Side-chain substitutions in a minibinder against a Cro/CI family regulator

The target was a transcriptional regulator of the Cro/CI (XRE) family, with this sequence: MFGDRLRSLRENKNLTQQKVADDLNIKRENLSNYERNKREPDYEMLKKLAEYYGVSRSYILGETDKKHYWELNDKDERSIQKDLQKMIDDLSNSDAFAYSKEDGEMDENTKKLLIMSLENSLRIAKEESKKRFTPKKYRK

The starting binder was a 67-residue miniprotein: SRKYFRIVIENGEPALEGDREAFREFMRSLSEQSAKILREEGGSEEAVRKAREAIEEFYLRAVENYQ

Backbone model:
Amino acid sequence: MFGDRLRSLRENKNLTQQKVADDLNIKRENLSNYERNKREPDYEMLKKLAEYYGVSRSYILGETDKKHYWELNDKDERSIQKDLQKMIDDLSNSDAFAYSKEDGEMDENTKKLLIMSLENSLRIAKEESKKRFTPKKYRK
Amino acid sequence: SRKYFRIVIENGEPALEGDREAFREFMRSLSEQSAKILREEGGSEEAVRKAREAIEEFYLRAVENYQ
């Protein structure tokens, strides 16, 4: 199970096993065994893999379904949903937006679709701002 | 009647129903409010730009599938 995640992370970056193994200073066979679930990486190797691919150790271990570019805890995720819900509720109740429905309220399905469609994008933006890493665009 | 809109799913894509101008004004305000919150949380201008682009993409897709 964790091996499938490792393989997907590598293939999404268009990297060979040999390239990744060289970058991590391990034998290619060791990486192959991790990706085939023949061996579990120990804590230090898991840390290196997580840093190399830019994901959490929890993602590699299958403890979360969030796979890319952020290490948000459950409070952070609820905060993103809460922020979106509040923004949409505030706007939909604003005098500036009169709705000609029964109560002058935005349709609940419309609110859900907006939240669903935008949640991941705002999560990514929020995660990047919390990390504050120097972007690779300034590095080689 | 007044300014209103709905978003429905058609062929797996968001589609606007109703007043396009009301939808545009709502999405513009959402984009501005999102940028404000991200900056208040210490967000970079790159993060703000990505958030505004995502909101704009949703708007354009829904308008493209209008009725």

The site lay mainly along target helices, where Met87, Leu91, Leu113, Leu114 and Leu118 formed a nonpolar surface bordered by charged residues, and on a target loop carrying Phe97, Tyr99 and Met106. The binder met it with two helices, its first strand and the loop preceding that strand. All structures and effects on binding described here came from computational prediction, and none was measured at the bench. Each step began from the best design so far, and its substitutions were kept only if they improved on it.

Step 1. We begin on the binder's first strand with Phe5→Lys. The phenylalanine had rested against the target's Tyr99, Met106 and Thr110. Predicted affinity fell, and the binder could no longer be placed reliably. A flexible, charged side chain was probably a poor replacement for a ring among these largely nonpolar neighbours.

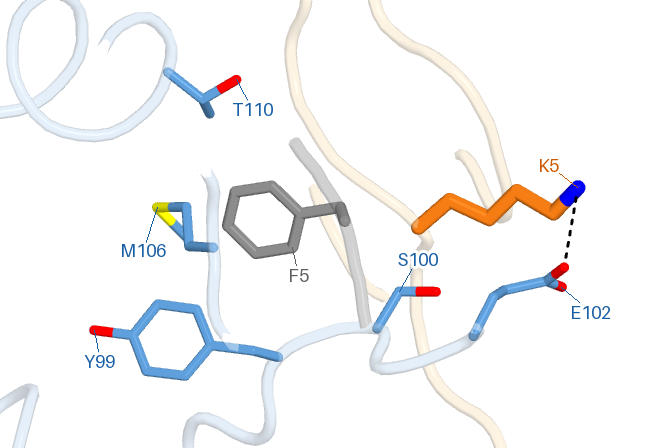
Phe5→Lys beside the target's Tyr99, Met106 and Thr110, with the old side chain in gray, the new one in orange and target residues in blue. The close-ups each come from a single predicted structure, whose polar contacts are dashed; a bond that most other predictions lack is treated as absent in the text.

Step 2. Lys3→Arg changed a binder loop residue that had only grazed the target's Ala98, Tyr99 and Ser100. Predicted affinity stayed about level. Arginine brushed the target's Phe97, Ala98 and Tyr99 just as lightly, so exchanging one positive side chain for another apparently mattered little at this edge.

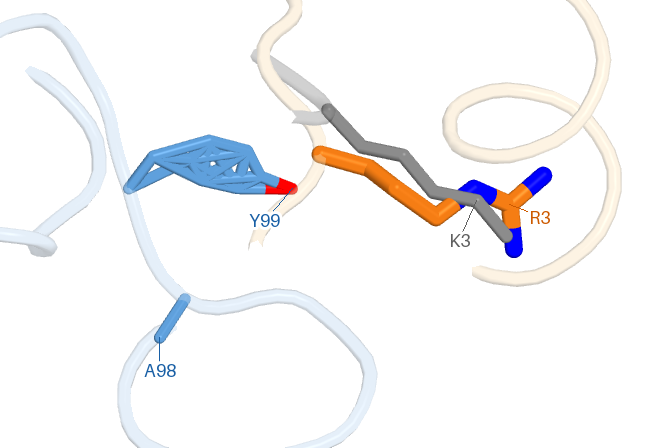
Lys3→Arg with the target's Ala98 and Tyr99.

Step 3. Phe5→Arg came together with Ser29→Gly in the binder's first helix. The ring had touched the target's Tyr99, Met106 and Thr110, and the serine its Leu91 and Phe97. The pair was expected to hurt binding, and no dependable complex emerged. A positive charge had again displaced the ring, but glycine can also loosen a helix, so either could have been responsible.

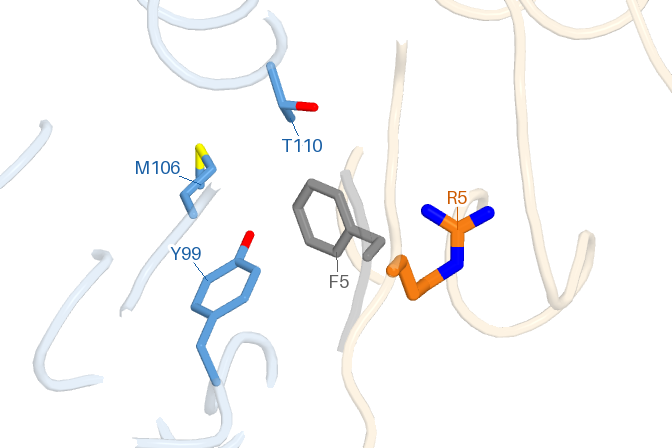
Phe5→Arg with the target's Tyr99, Met106 and Thr110.

Step 4. Lys3→Glu reversed a charge at the fringe of the target's loop, while Leu30→Gln replaced a side chain lying against the target's Met87 and Leu91. Predicted affinity fell, leaving the binder's position uncertain. Burying a polar amide against nonpolar residues was a plausible cost, although the charge reversal may have contributed.

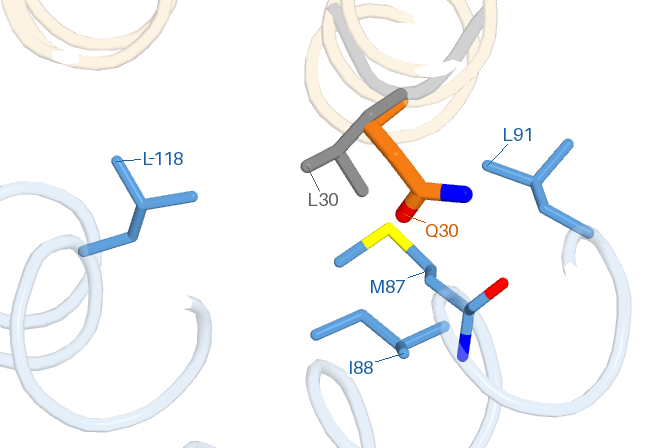
Leu30→Gln, with the variant laid onto the earlier design's pose, near the target's Met87, Ile88, Leu91 and Leu118.

Step 5. Phe26→Glu altered a first-helix residue surrounded by the target's Ile88, Leu91, Ser92, Phe97, Met106 and Leu114. This was expected to hurt, and the prediction settled on no trustworthy arrangement. A carboxylate is costly to strip of water, and this mostly oily pocket presumably offered little in return.

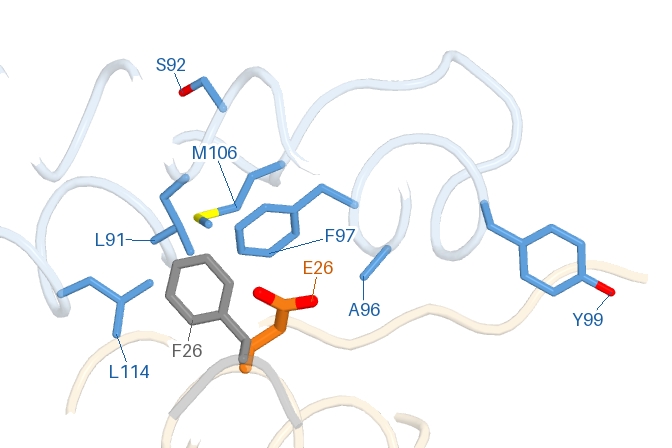
Phe26→Glu among the target's Leu91, Phe97, Met106 and Leu114.

Step 6. On the binder's second helix, Phe58→Tyr added a hydroxyl to a ring that had touched the target's Leu114 and Ser117. Predicted affinity was essentially unchanged, so the starting sequence remained the best design so far. Tyrosine kept both partners, suggesting that the shared ring did the work, though the binder's Gln33 and Ile55 lost contact with the target's Met87 and Leu118, respectively.

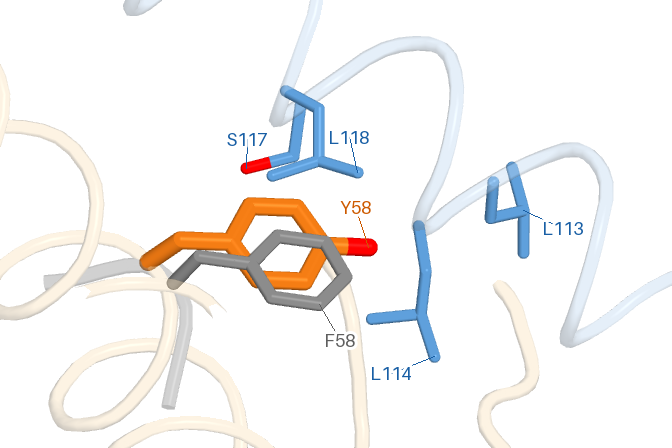
Phe58→Tyr with the target's Leu113, Leu114, Ser117 and Leu118.

Step 7. Arg2→Tyr replaced a binder loop residue that had made no lasting contact with the target. Predicted affinity rose, and the substitution was kept. Tyrosine lay against the target's Tyr99, probably giving the loop an aromatic foothold. Elsewhere, the binder's Ile37 reached the target's Lys86, and the gain came despite some losses, including a salt bridge from the binder's Glu41 to the target's Lys126.

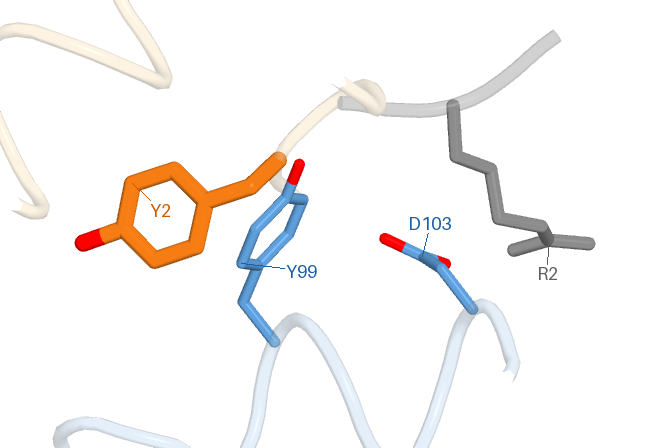
Arg2→Tyr, with the old binder laid onto the new pose, beside the target's Tyr99 and Asp103.

Step 8. Ile9→Leu on the strand was paired with Phe23→Trp on the first helix. The isoleucine had leaned on the target's Leu113, and the phenylalanine had scarcely reached its Leu114. Predicted affinity fell sharply, with no reliable placement to inspect. Leucine suits strands less well than isoleucine, and tryptophan may have crowded the binder's core, but their effects could not be separated.

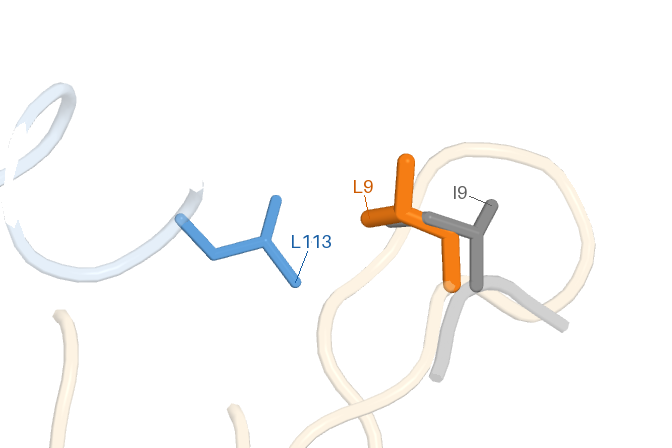
Ile9→Leu beside the target's Leu113.

Step 9. Phe58→His changed the ring that, in the best design so far, sat against the target's Ser117. It was expected to hurt badly, and the binding geometry became uncertain. Since tyrosine had been tolerated, histidine's ring was probably too small or too polar for this spot.

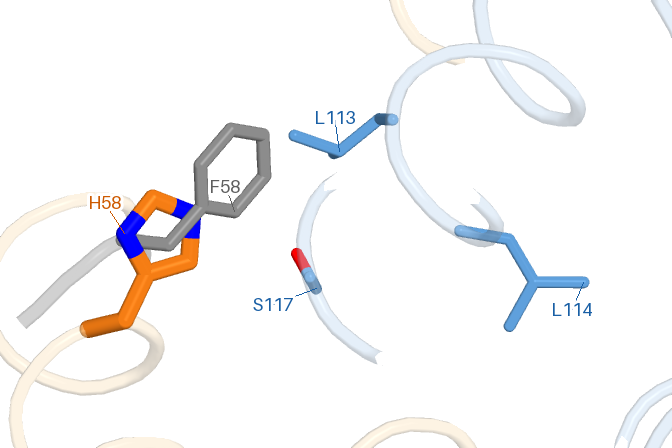
Phe58→His with the target's Leu113, Leu114 and Ser117.

Step 10. Ala22→Arg and Lys50→Arg were made together. The alanine had skimmed the target's Tyr99, while the lysine had formed a salt bridge with its Glu128, close to its positively charged Lys131. Predicted affinity fell steeply, and no convincing complex formed. Arginine might have been too bulky at position 22 or have upset the charge pairing at position 50; the cause remained open.

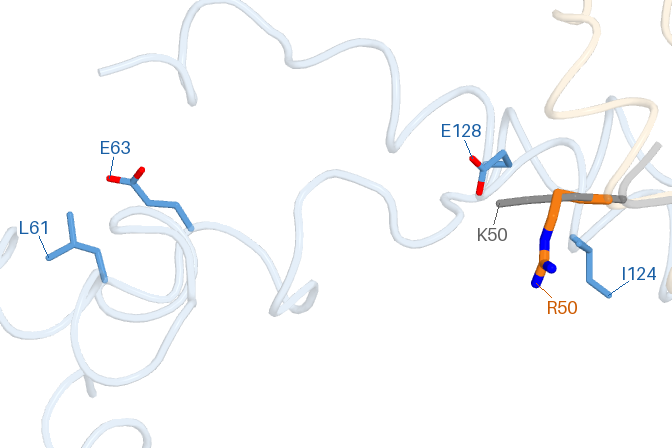
Lys50→Arg with the target's Leu61, Glu63, Ile124 and Glu128.

Step 11. Phe58→Ile put a branched aliphatic side chain where the ring had met the target's Ser117. The result was a large fall in predicted affinity, without a well-defined binding position. Nonpolar character alone seemed insufficient, perhaps because isoleucine lacked the ring's reach and flat face.

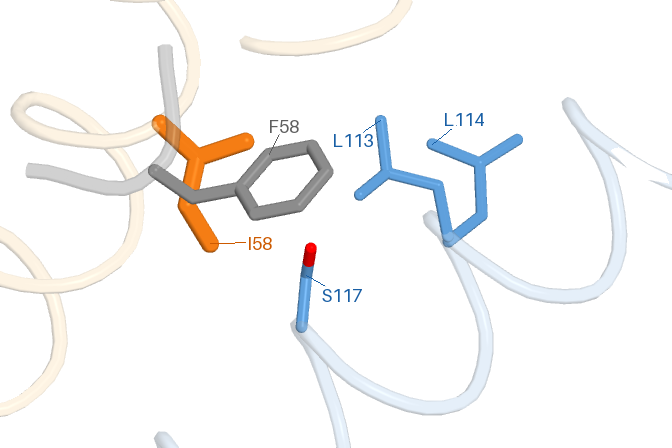
Phe58→Ile with the target's Leu113, Leu114 and Ser117.

Step 12. Ile55→Leu moved the branch point of a second-helix side chain that had touched the target's Ser121. This was expected to help, and it was carried forward. Leucine reached the target's Ser117 and Leu118 as well as Ser121, although the binder's Lys50 lost its salt bridge to the target's Glu128. Leucine's shape probably fitted better, and its preference for helices may also have helped.

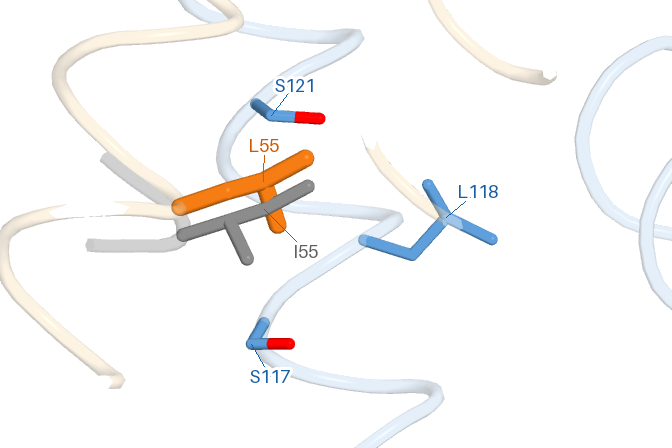
Ile55→Leu with the target's Ser117, Leu118 and Ser121.

Step 13. Gln33→Arg and Ile37→Phe changed neighbouring turns of the first helix. The glutamine had contacted the target's Leu91, and the isoleucine its Asp83, Lys86 and Met87. Predicted affinity rose, and both were retained. Arginine kept the target's Leu91 while adding a salt bridge to its Asp90 and a hydrogen bond to its Ser94; phenylalanine kept isoleucine's partners. The new polar bonds, the larger ring or both could have explained the gain.

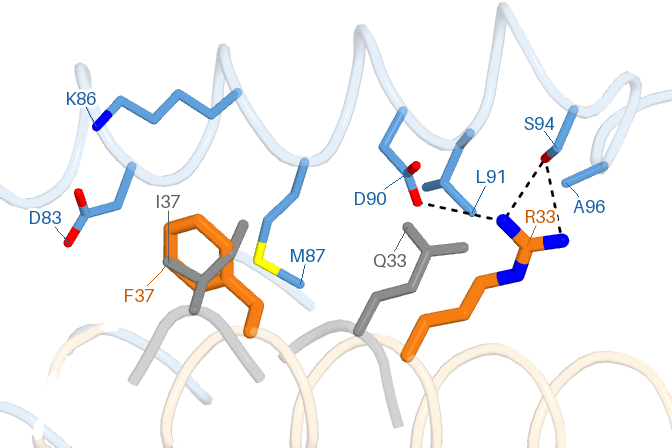
Gln33→Arg and Ile37→Phe with the target's Asp83, Lys86, Met87, Asp90, Leu91 and Ser94.

Step 14. Ser34→Leu replaced a first-helix residue that had made only glancing contact with the target's Met87, Leu118 and Ser121. Predicted affinity rose, making this the best design so far. Leucine nestled among the target's Met87, Leu118 and Leu122, probably filling a nonpolar gap. Farther away, backbone hydrogen bonds appeared from the binder's Tyr2 to the target's Ala98 and Ser100, and from the binder's Tyr4 to the target's Asp103.

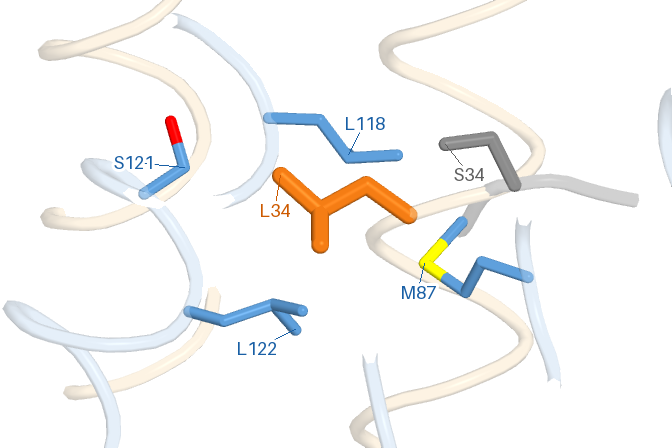
Ser34→Leu among the target's Met87, Leu118, Ser121 and Leu122.

Step 15. Tyr2→Arg and Phe37→Ile restored two starting residues. The tyrosine's backbone had paired with the target's Ala98 and Ser100, and the phenylalanine had covered its Asp83, Lys86, Met87 and Leu122. Together the substitutions were expected to hurt. Arginine lost the backbone pairing and touched the target's Glu102 instead, while isoleucine fell short of its Leu122. The result agreed with step 7, so the separate worth of the ring at position 37 stayed unresolved.

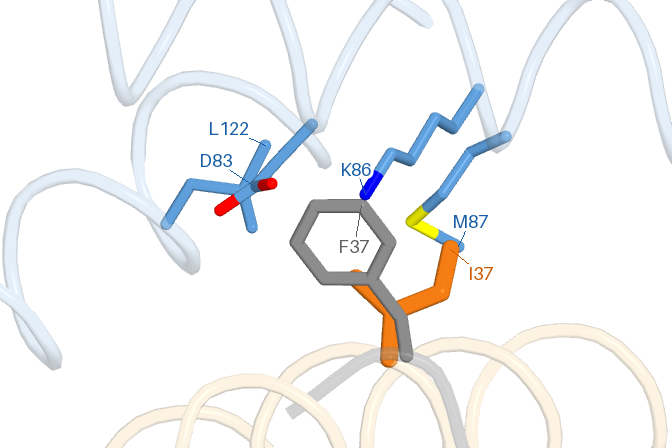
Phe37→Ile with the target's Asp83, Lys86, Met87 and Leu122.

Step 16. Leu55→Ala shortened a side chain that had lain across the target's Ser117 and Ser121. Predicted affinity fell. Alanine hardly reached the target's Ser121, and the binder's distant Tyr2 lost its backbone hydrogen bonds. A methyl group was probably too small to fill the space between the helices.

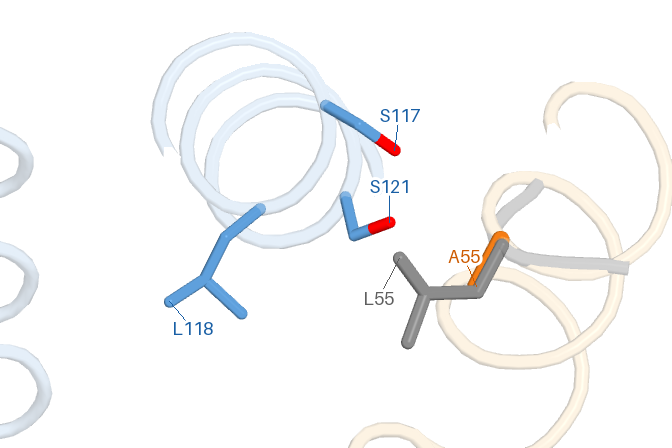
Leu55→Ala with the target's Ser117, Leu118 and Ser121.

Step 17. Leu55→Ser placed a hydroxyl where leucine had met the target's Ser117 and Ser121. It too was expected to hurt. Serine only brushed the target's Ser121, and the binder's Ala54 lost contact with that residue. Even opposite serines, this position seemed to need nonpolar bulk more than a potential hydrogen bond.

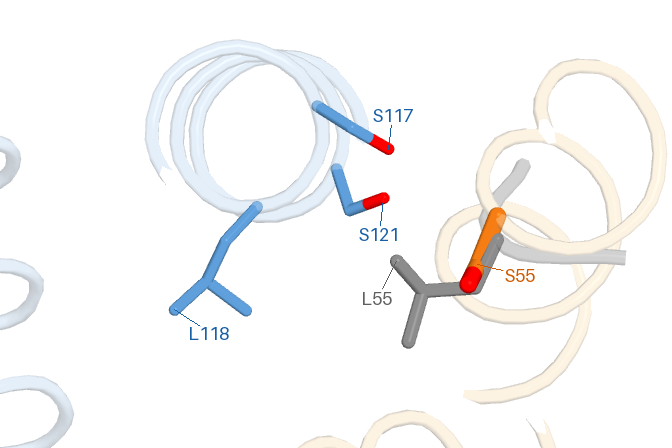
Leu55→Ser with the target's Ser117, Leu118 and Ser121.

Step 18. Phe58→Ile was made again, now in a design where the ring touched the target's Glu63 and Ser117. Predicted affinity fell, though less steeply than in step 11, and phenylalanine stayed. This time the binder could be placed: isoleucine lost the target's Glu63 and only just reached its Ser117, supporting the idea that the ring's reach mattered.

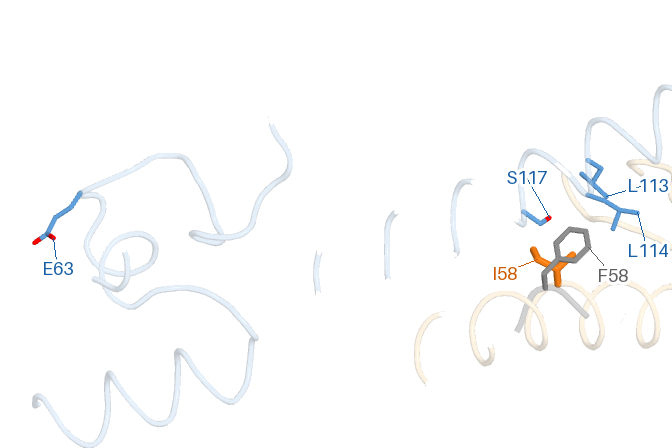
Phe58→Ile with the target's Glu63, Leu113, Leu114 and Ser117.

The best design overall came from step 14 and carried Arg2→Tyr, Gln33→Arg, Ser34→Leu, Ile37→Phe and Ile55→Leu. Its predicted affinity was far above that of the start, and its interface was modelled with confidence.

Its sequence was: SYKYFRIVIENGEPALEGDREAFREFMRSLSERLAKFLREEGGSEEAVRKAREALEEFYLRAVENYQ

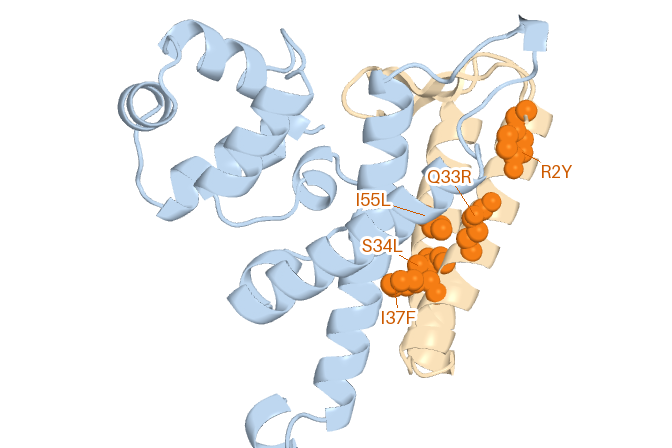
The whole final complex, with the target in pale blue, the binder in pale orange and side chains that differ from the start as orange spheres.

So what did this target want from a binder? The predictions favored a nonpolar face on the binder's first helix, with Phe26, Leu30 and Leu34 covering the target's Met87, Leu91, Phe97, Leu114, Leu118 and Leu122. Beside that face they favored the binder's Arg33 and Phe37 as a pair, the arginine bonding to the target's Asp90 and Ser94. Along the target's loop around Tyr99, they favored aromatic residues at binder positions 2 and 5. On the binder's second helix, they preferred leucine at 55 and a six-membered aromatic ring at 58, both facing the target's Ser117.

The predictions argued against a positive charge at binder position 5, a negative charge at 26, small side chains at 55, and histidine or isoleucine at 58. Glutamate at 3, leucine at 9, arginine at 22 or 50, tryptophan at 23, glycine at 29 and glutamine at 30 warranted more tentative caution, since each had been tried only alongside another substitution.